Substitutions in a nanobody modeled against lamprey VLRA

The target is VLRA from Petromyzon marinus: TALLGNDNVYELNLDYNQLQTLSAGVFDDLTELGTLYLNINQLKSLPSGVFDSLTKLTILQLDYNQLQSVPNGAFNALTKLETITLNVNVWDSVPHGAFDSLGKLETITLNTNNWDCSSCHILYPSDY

The starting nanobody, numbered sequentially along its chain, is: QVQLVESGGGSVQAGGSLRLSCAASGTTFDNYLIGWFRQAPGKEREGVAALLARIGTTYYADSVKGRFTVSLDNAKNTVYLQMNSLKPEDTALYYCAAKDPRKSYGMGPSDFDYWGQGTQVTVSA

Structure prediction before any mutation:
């Protein structure tokens, strides 16, 4: 596909695409990717290990989806990640511990009540 | 200039139904999150339902799930709120609002850029 035809892809914007699922290996070749936009889709889950090859990623947007949870270790390989957006989903619970190994993380957006902006926090990792 | 106009409010007995409309002018709803909010006297404005126009994803407050349905008619540039099984606690002034979901993180009242003037819904016991 066009996504797999250029190994030097640094930014991938897949927002507004009605994606309901991701294939587990879909991003495996994009080892130089710095920014991934998956916001404003219909994702209900994430495959285990789907982000594991994205070791240079600094920005991940997953807001405005239908995620209830994330797999264990979903973000552990993203050691350069600075920003993750998880607001406006359908979380069963706050994904505790999901960011513990991410020493460069500066911004997490997460809410437990989509309708109440007081729960829409820009958080440092220690406030997670 | 984006303008939103609500209609379809009125009085109904508990258990009844109403359909609210929100017509837009000055833009199409294409890339907007369209929200329905309500405000009862002496209470804060609260979110009821929302729709991501182009992709069809919907969100509902727990208090209205299963009773209210939001939908879009692209040809008429109009969003609807179908309200079934109405209760007295649904009595409020109902507002249509729109935002670009890429520009802020939430769906609270302060996150929306464009607002209608409201249409009154009254549900008697």
């Amino acid at each position: 596909t066009a996504l797999l035809g250029n190994d030097n892809v640094y930014e991938l914007n897949l927002d507004y695409n009605q994606l309901q699922t991701l294939s587990a290996g879909v991003f495996d070749d994009l080892t130089e990717l710095g920014t991934l936009y998956l916001n404003i889709n219909q994702l209900k889950s994430l495959p285990s290990g789907v982000f594991d090859s994205l070791t240079k990623l600094t920005i991940l947007q997953l807001d405005y989806n239908q995620l209830q949870s994330v797999p264990n270790g979903a973000f552990n390989a993203l050691t350069k990640l600075e920003t993750i957006t998880l607001n406006v989903n359908v979380w069963d619970s706050v994904p505790h511990g999901a960011f513990d190994s991410l020493g460069k993380l500066e911004t997490i957006t997460l809410n437990t009540n989509n309708w109440d902006c007081s729960s829409c926090h820009i958080l440092y990792p220690s406030d997670y | 200039q984006v303008q939103l106009v609500e209609s379809g409010g009125g009085s109904v007995q508990a258990g009844g139904s109403l359909r609210l409309s929100c017509a837009a002018s000055g833009t199409t709803f294409d890339n907007y999150l369209i929200g329905w909010f309500r405000q009862a006297p002496g209470k804060e404005r609260e979110g009821v339902a929302a729709l991501l126009a182009r992709i069809g994803t919907t969100y509902y407050a727990d208090s209205v799930k299963g009773r209210f349905t939001v939908s879009l008619d692209n040809a008429k540039n109009t969003v609807y709120l179908q309200m079934n099984s109405l209760k007295p606690e649904d009595t409020a002034l109902y507002y249509c609002a729109a935002k670009d979901p890429r520009k802020s993180y939430g769906m609270g009242p302060s996150d929306f850029d464009y607002w209608g003037q409201g249409t009154q819904v009254t549900v008697s016991a």

Every complex described here is a computed model, and every binding outcome is a prediction rather than a measurement.

The P109Q variant is a keeper, predicted to bind the target better than the starting nanobody. P109, in the binder's CDR3, only grazes the target's W115, and the glutamine makes no lasting contact with the target, so the contacts at this position don't explain the gain. Removing the proline ring may let the loop settle more comfortably. This design becomes the baseline.

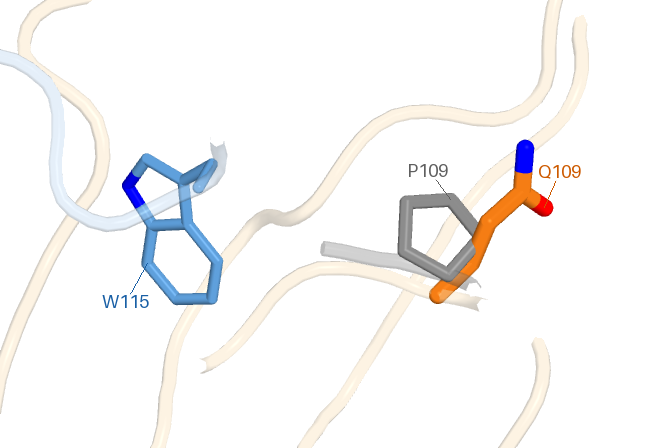
P109Q beside the target's W115, with the old side chain in gray, the new one in orange and target residues in blue. The close-ups each come from a single predicted structure, whose polar contacts are dashed; the text counts only contacts that most of the models share.

Together, A50S, Y59E and G106P likely disfavor complex formation, and strongly. In the baseline, A50 of CDR2 rests against the target's W115, while Y59, also in CDR2, lies on V88 and hydrogen-bonds to the backbone of N65. G106 of CDR3 uses its own backbone to hydrogen-bond to the target's Y64. The variant has no reliable placement on the target. Added polarity, a lost aromatic ring or a stiffened backbone could each be responsible, and this design cannot separate them.

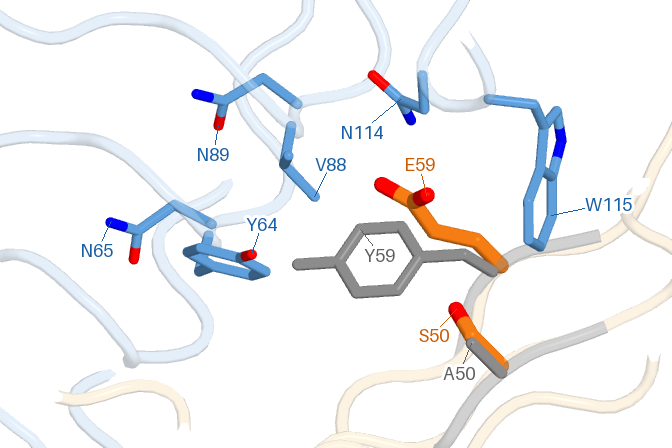
Y59E and A50S, laid onto the baseline pose, near the target's N65, V88 and W115.

For Y59R alone, the predicted consequence is a large loss of binding. Tyrosine offers both a flat face for the target's V88 and a hydrogen bond to the N65 backbone, whereas with arginine the model finds no convincing complex. Since the glutamate-containing design also fares badly, I suspect this site prefers a neutral ring to a flexible chain of either charge.

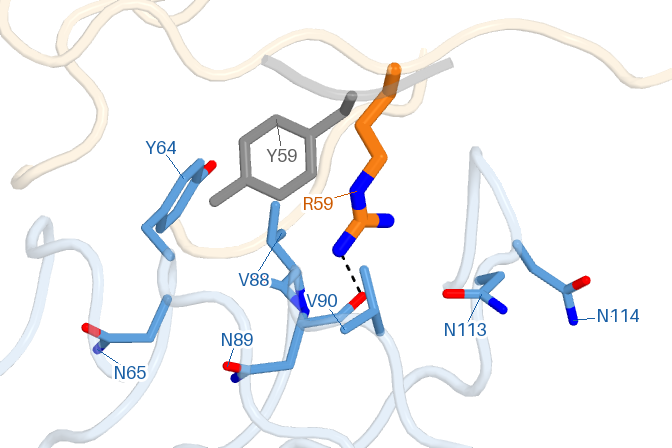
Y59R near the target's N65, V88, N89 and V90.

Should G106R be adopted, the target is expected to be held far more weakly. The binder's glycine brings its main chain within hydrogen-bonding distance of the target's Y64, and with arginine there the docking becomes uncertain. The position may have little room for a side chain, or need a backbone conformation that glycine adopts most easily. Either reading also fits the proline-containing design.

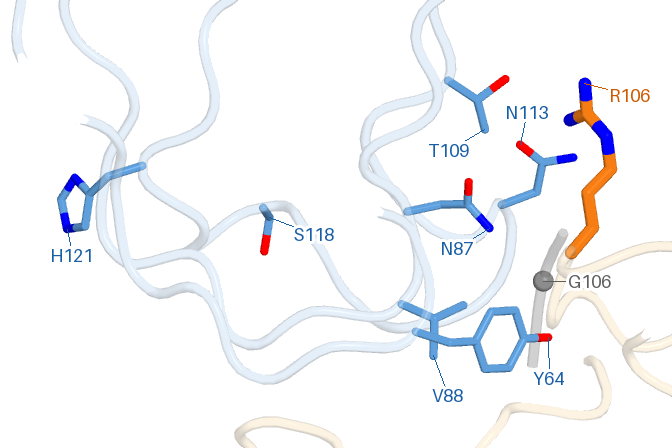
G106R among the target's Y64, N87, V88 and T109.

The R102Y variant is one to drop, with weaker predicted binding. R102 of CDR3 forms a salt bridge with the target's D15 and leans on Y16. Tyrosine keeps the Y16 contact and adds I40, but offers D15 only a neutral hydrogen bond. Elsewhere, the backbone hydrogen bond from the binder's R54 to the target's Q18 disappears. The extra nonpolar contact apparently does not make up for losing the charge pair and that bond.

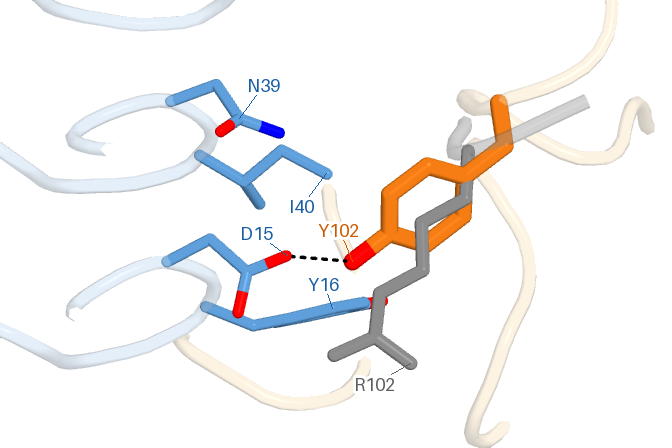
R102Y alongside the target's D15, Y16 and I40.

D111Y likely works heavily against complex formation. In the baseline, this CDR3 aspartate touches and hydrogen-bonds to S118, in a helical stretch of the target. A short carboxylate is a natural partner for a serine hydroxyl, and a bulky ring probably cannot reproduce that geometry. The variant cannot be positioned with any assurance.

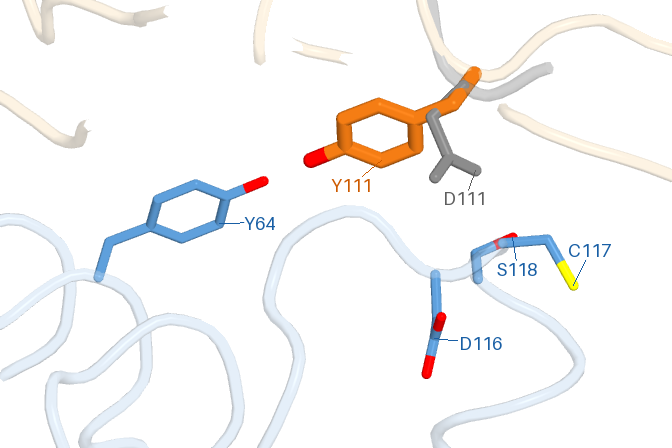
D111Y, laid onto the baseline pose, near the target's D116, C117 and S118.

With P101I, the modeled result is a steep loss of binding. The binder's P101, in CDR3, nestles against the target's Y16, I40 and Y64, and the isoleucine variant yields no dependable complex. Both residues are nonpolar, so hydrophobicity alone seems insufficient. Proline's compact ring may fit these side chains better while also fixing the bend of the loop.

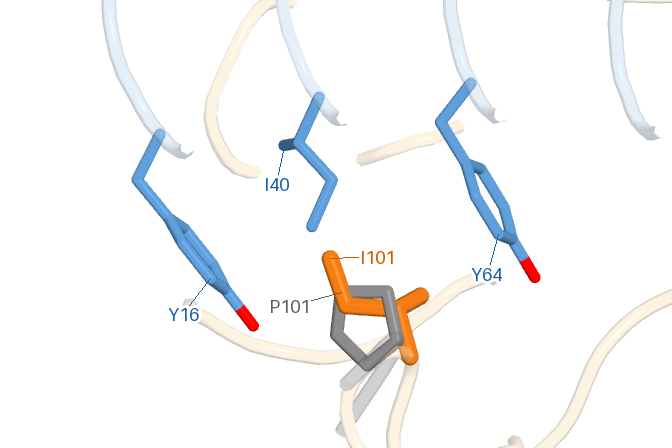
P101I facing the target's Y16, I40 and Y64.

If I55V is adopted, the target should be held about equally tightly, according to the model. I55 of CDR2 lies against the target's Y16, Q18, I40 and N41, with a backbone hydrogen bond to Q42. Valine retains all of this and also rests against Q42, so a branched nonpolar side chain one carbon smaller seems to serve as well. The baseline keeps isoleucine.

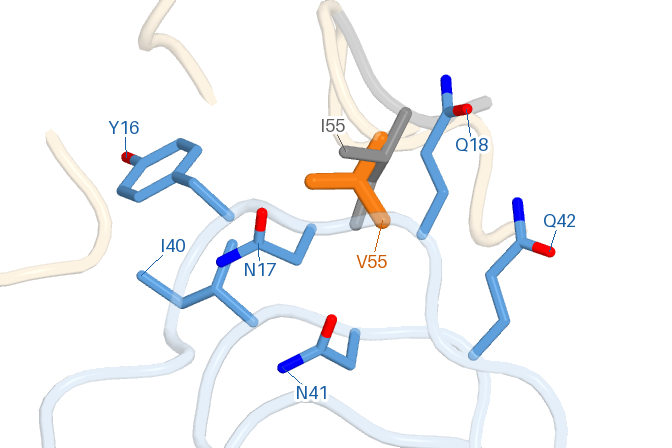
I55V with the target's Y16, Q18, I40, N41 and Q42.

The variant combining L33V, R54I and M107L is a drop, predicted to bind far worse. In the baseline, L33 of CDR1 contacts the target's Y64. R54 of CDR2 lies along Y16 and makes its backbone hydrogen bond to Q18, and M107 of CDR3 fits against V88, N114 and W115. No trustworthy arrangement emerges for the variant. Shorter or more branched side chains may fit these surfaces poorly, but no single substitution can be blamed.

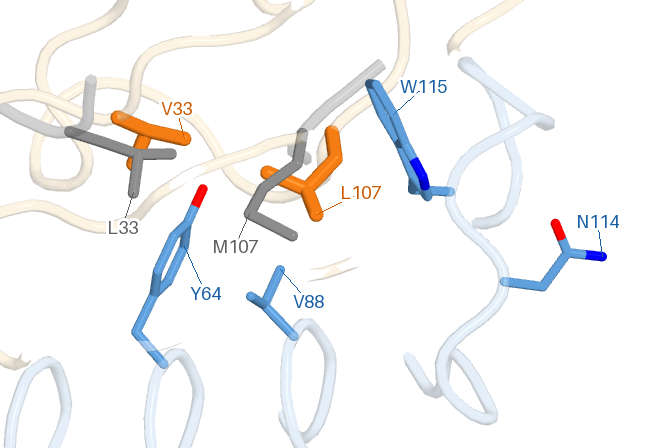
M107L and L33V near the target's Y64, V88, N114 and W115.

G56A likely disfavors complex formation. This CDR2 glycine just brushes the target's Q42, and alanine makes no persistent contact. The changes show up in its neighbors: the binder's T57 gains a hydrogen bond to Q42, while R54 loses its backbone bond to Q18. That suggests the added methyl group shifts the CDR2 turn into a less favorable shape.

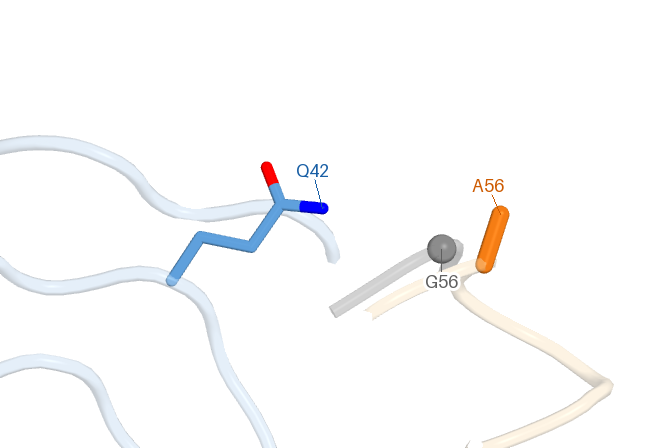
G56A next to the target's Q42.

For T57N, R102K and G108A together, the predicted consequence is a gain in binding. In CDR2, N57 preserves threonine's hydrogen bond to the target's N41 backbone and its contact with Q66. K102 keeps the D15 salt bridge and the Y16 contact, and also reaches I40. In CDR3, A108 gives up glycine's main-chain hydrogen bond with D116 for glancing contacts with N114, W115, D116 and C117. Meanwhile, the binder's framework residue F37 now meets W115, and Y59 extends to V90. The benefit may come from this broader fit, though it cannot be assigned to one substitution. All three enter the baseline.

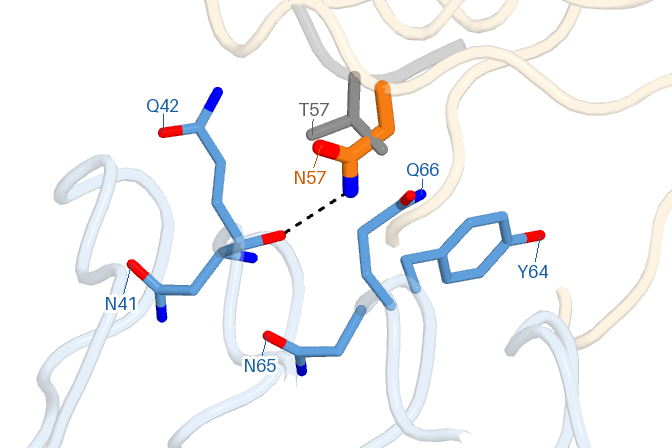
T57N near the target's N41, Q42 and Q66.

Should the reversion K102R be adopted, the target is predicted to be held about as tightly. Arginine maintains the salt bridge to the target's D15 and the contact with Y16, giving up only I40. Either positive side chain therefore seems adequate, and the preceding gain more probably comes from T57N, G108A or both. Lysine stays in the baseline.

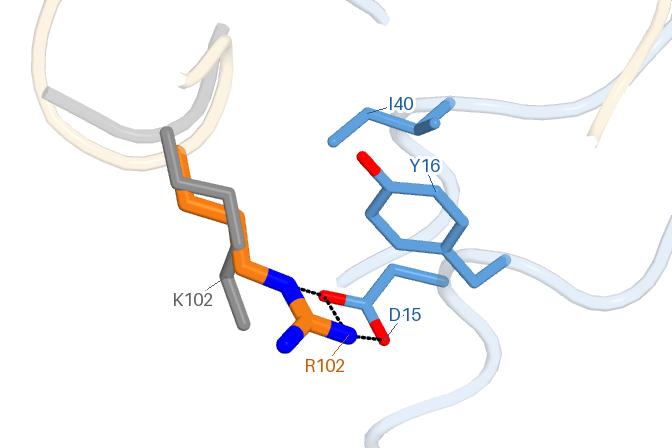
K102R beside the target's D15, Y16 and I40.

The N57D variant is a drop, expected to bind the target worse. Aspartate still touches the target's Q66, but hydrogen-bonds to Q42 instead of the N41 backbone, and the binder's I55 also loses contact with N41. Threonine and asparagine can both donate a hydrogen bond to a backbone carbonyl, whereas a charged aspartate cannot, which plausibly accounts for the switch.

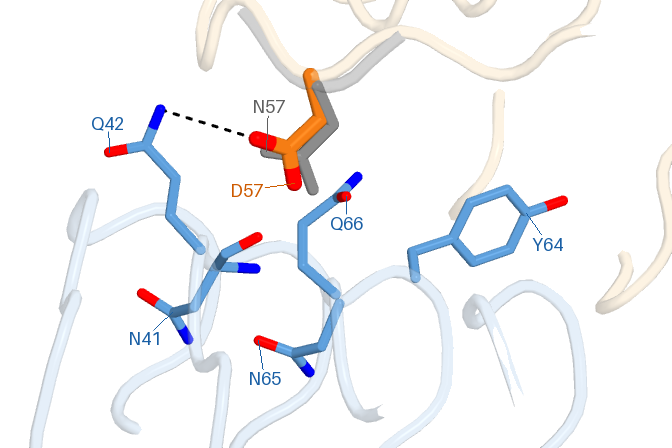
N57D among the target's N41, Q42 and Q66.

L33G likely disfavors complex formation by a wide margin. In this baseline the CDR1 leucine only skims the target's Y64, yet without it the model cannot settle on a binding mode. So light a contact hardly explains the size of the loss. The leucine may support the neighboring binder loops, or glycine may leave CDR1 too mobile.

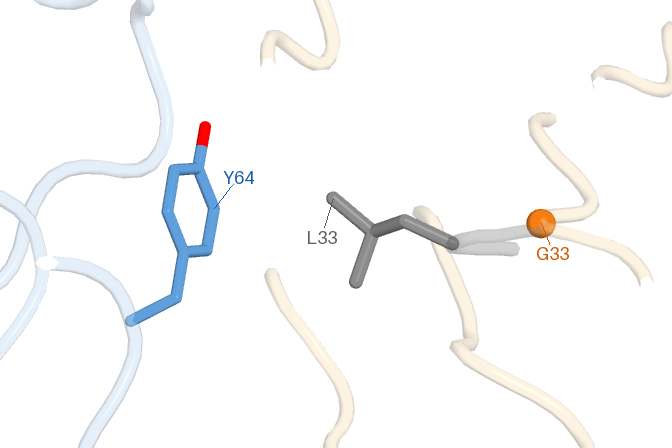
L33G near the target's Y64.

For N57I, the computed consequence is a severe loss of binding. Asparagine hydrogen-bonds to the target's N41 backbone and lies against Q66, while the isoleucine variant has no well-defined place on the target. Its side chain cannot hydrogen-bond at all and brings nonpolar bulk to a polar spot. Taken with the threonine and aspartate designs, this points to a need for a small, neutral donor.

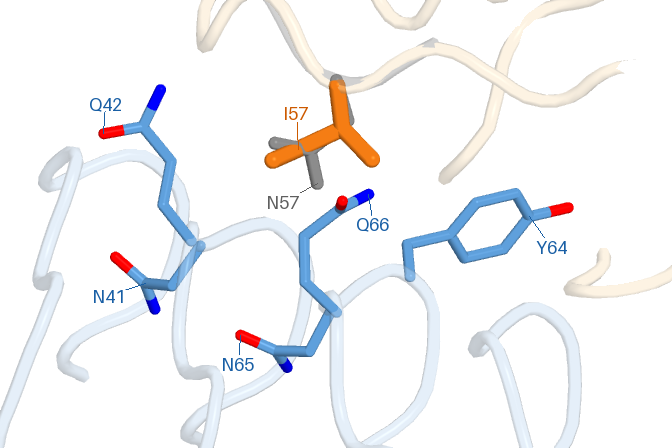
N57I, laid onto the baseline pose, near the target's N41, Q42 and Q66.

Were L52Y adopted, the predicted hold on the target would be much weaker. L52 of CDR2 sits against the target's I40, a simple pairing of aliphatic side chains. With tyrosine the modeled complex is no longer credible, perhaps because the longer, rigid ring does not fit the space that leucine fills.

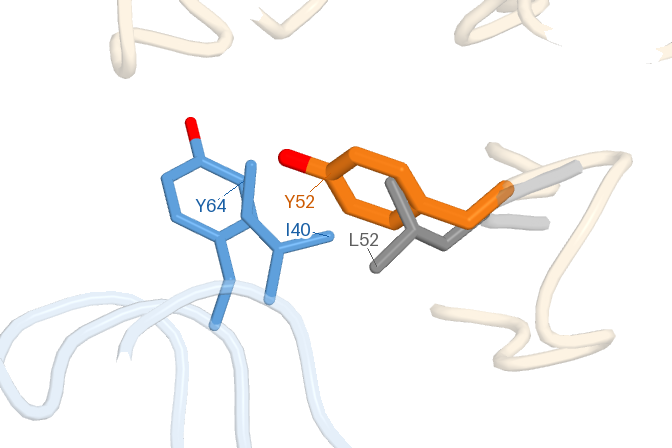
L52Y facing the target's I40 and Y64.

The K99L variant is a keeper, with stronger predicted binding. K99 of CDR3 hydrogen-bonds to the target's Y64. Leucine gives up that bond and makes only slight contact with Y64, but the binder's L33 now rests properly against this tyrosine. My reading is that a lysine here costs more in lost hydration than its hydrogen bond repays, and that leucine allows a better nonpolar fit. The substitution is carried forward.

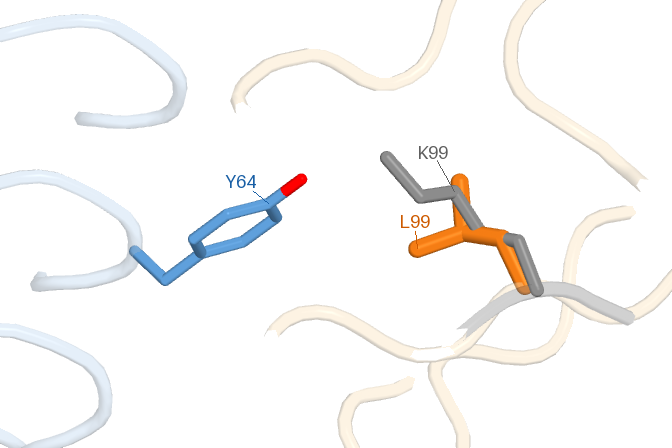
K99L beside the target's Y64.

This last baseline, carrying T57N, K99L, R102K, G108A and P109Q, is the best design overall. It is predicted to bind far better than the starting nanobody, and its interface is modeled with confidence.

Its sequence is: QVQLVESGGGSVQAGGSLRLSCAASGTTFDNYLIGWFRQAPGKEREGVAALLARIGNTYYADSVKGRFTVSLDNAKNTVYLQMNSLKPEDTALYYCAALDPKKSYGMAQSDFDYWGQGTQVTVSA

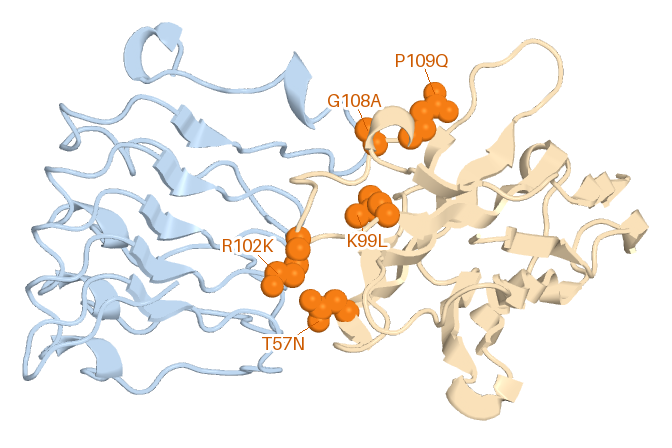
The whole final complex, with the target in pale blue, the binder in pale orange and side chains that differ from the start as orange spheres.

The predictions favor a binder that closely fits the target's exposed Y16, I40 and Y64, using nonpolar side chains of modest size: leucine at binder positions 33, 52 and 99, proline at 101, and isoleucine or valine at 55. Main-chain hydrogen bonds from the binder's S104 and G106 also engage Y64. On the target's V88, V90 and W115 patch, the favored design keeps tyrosine at 59, with F37 and M107 adding cover, although those two are never varied alone.

Around these surfaces, the models favor well-matched polar partners: lysine or arginine at binder position 102 for the target's D15, a neutral donor such as asparagine or threonine at 57 for the N41 backbone, and aspartate at 111 for S118. Glutamine is preferred to proline at 109, despite making no steady contact. The predictions argue against replacing the glycines at 56 and 106, putting tyrosine at 52, 102 or 111, introducing charge at 59, placing an acidic or hydrophobic residue at 57, and removing the side chain at 33 or the proline ring at 101.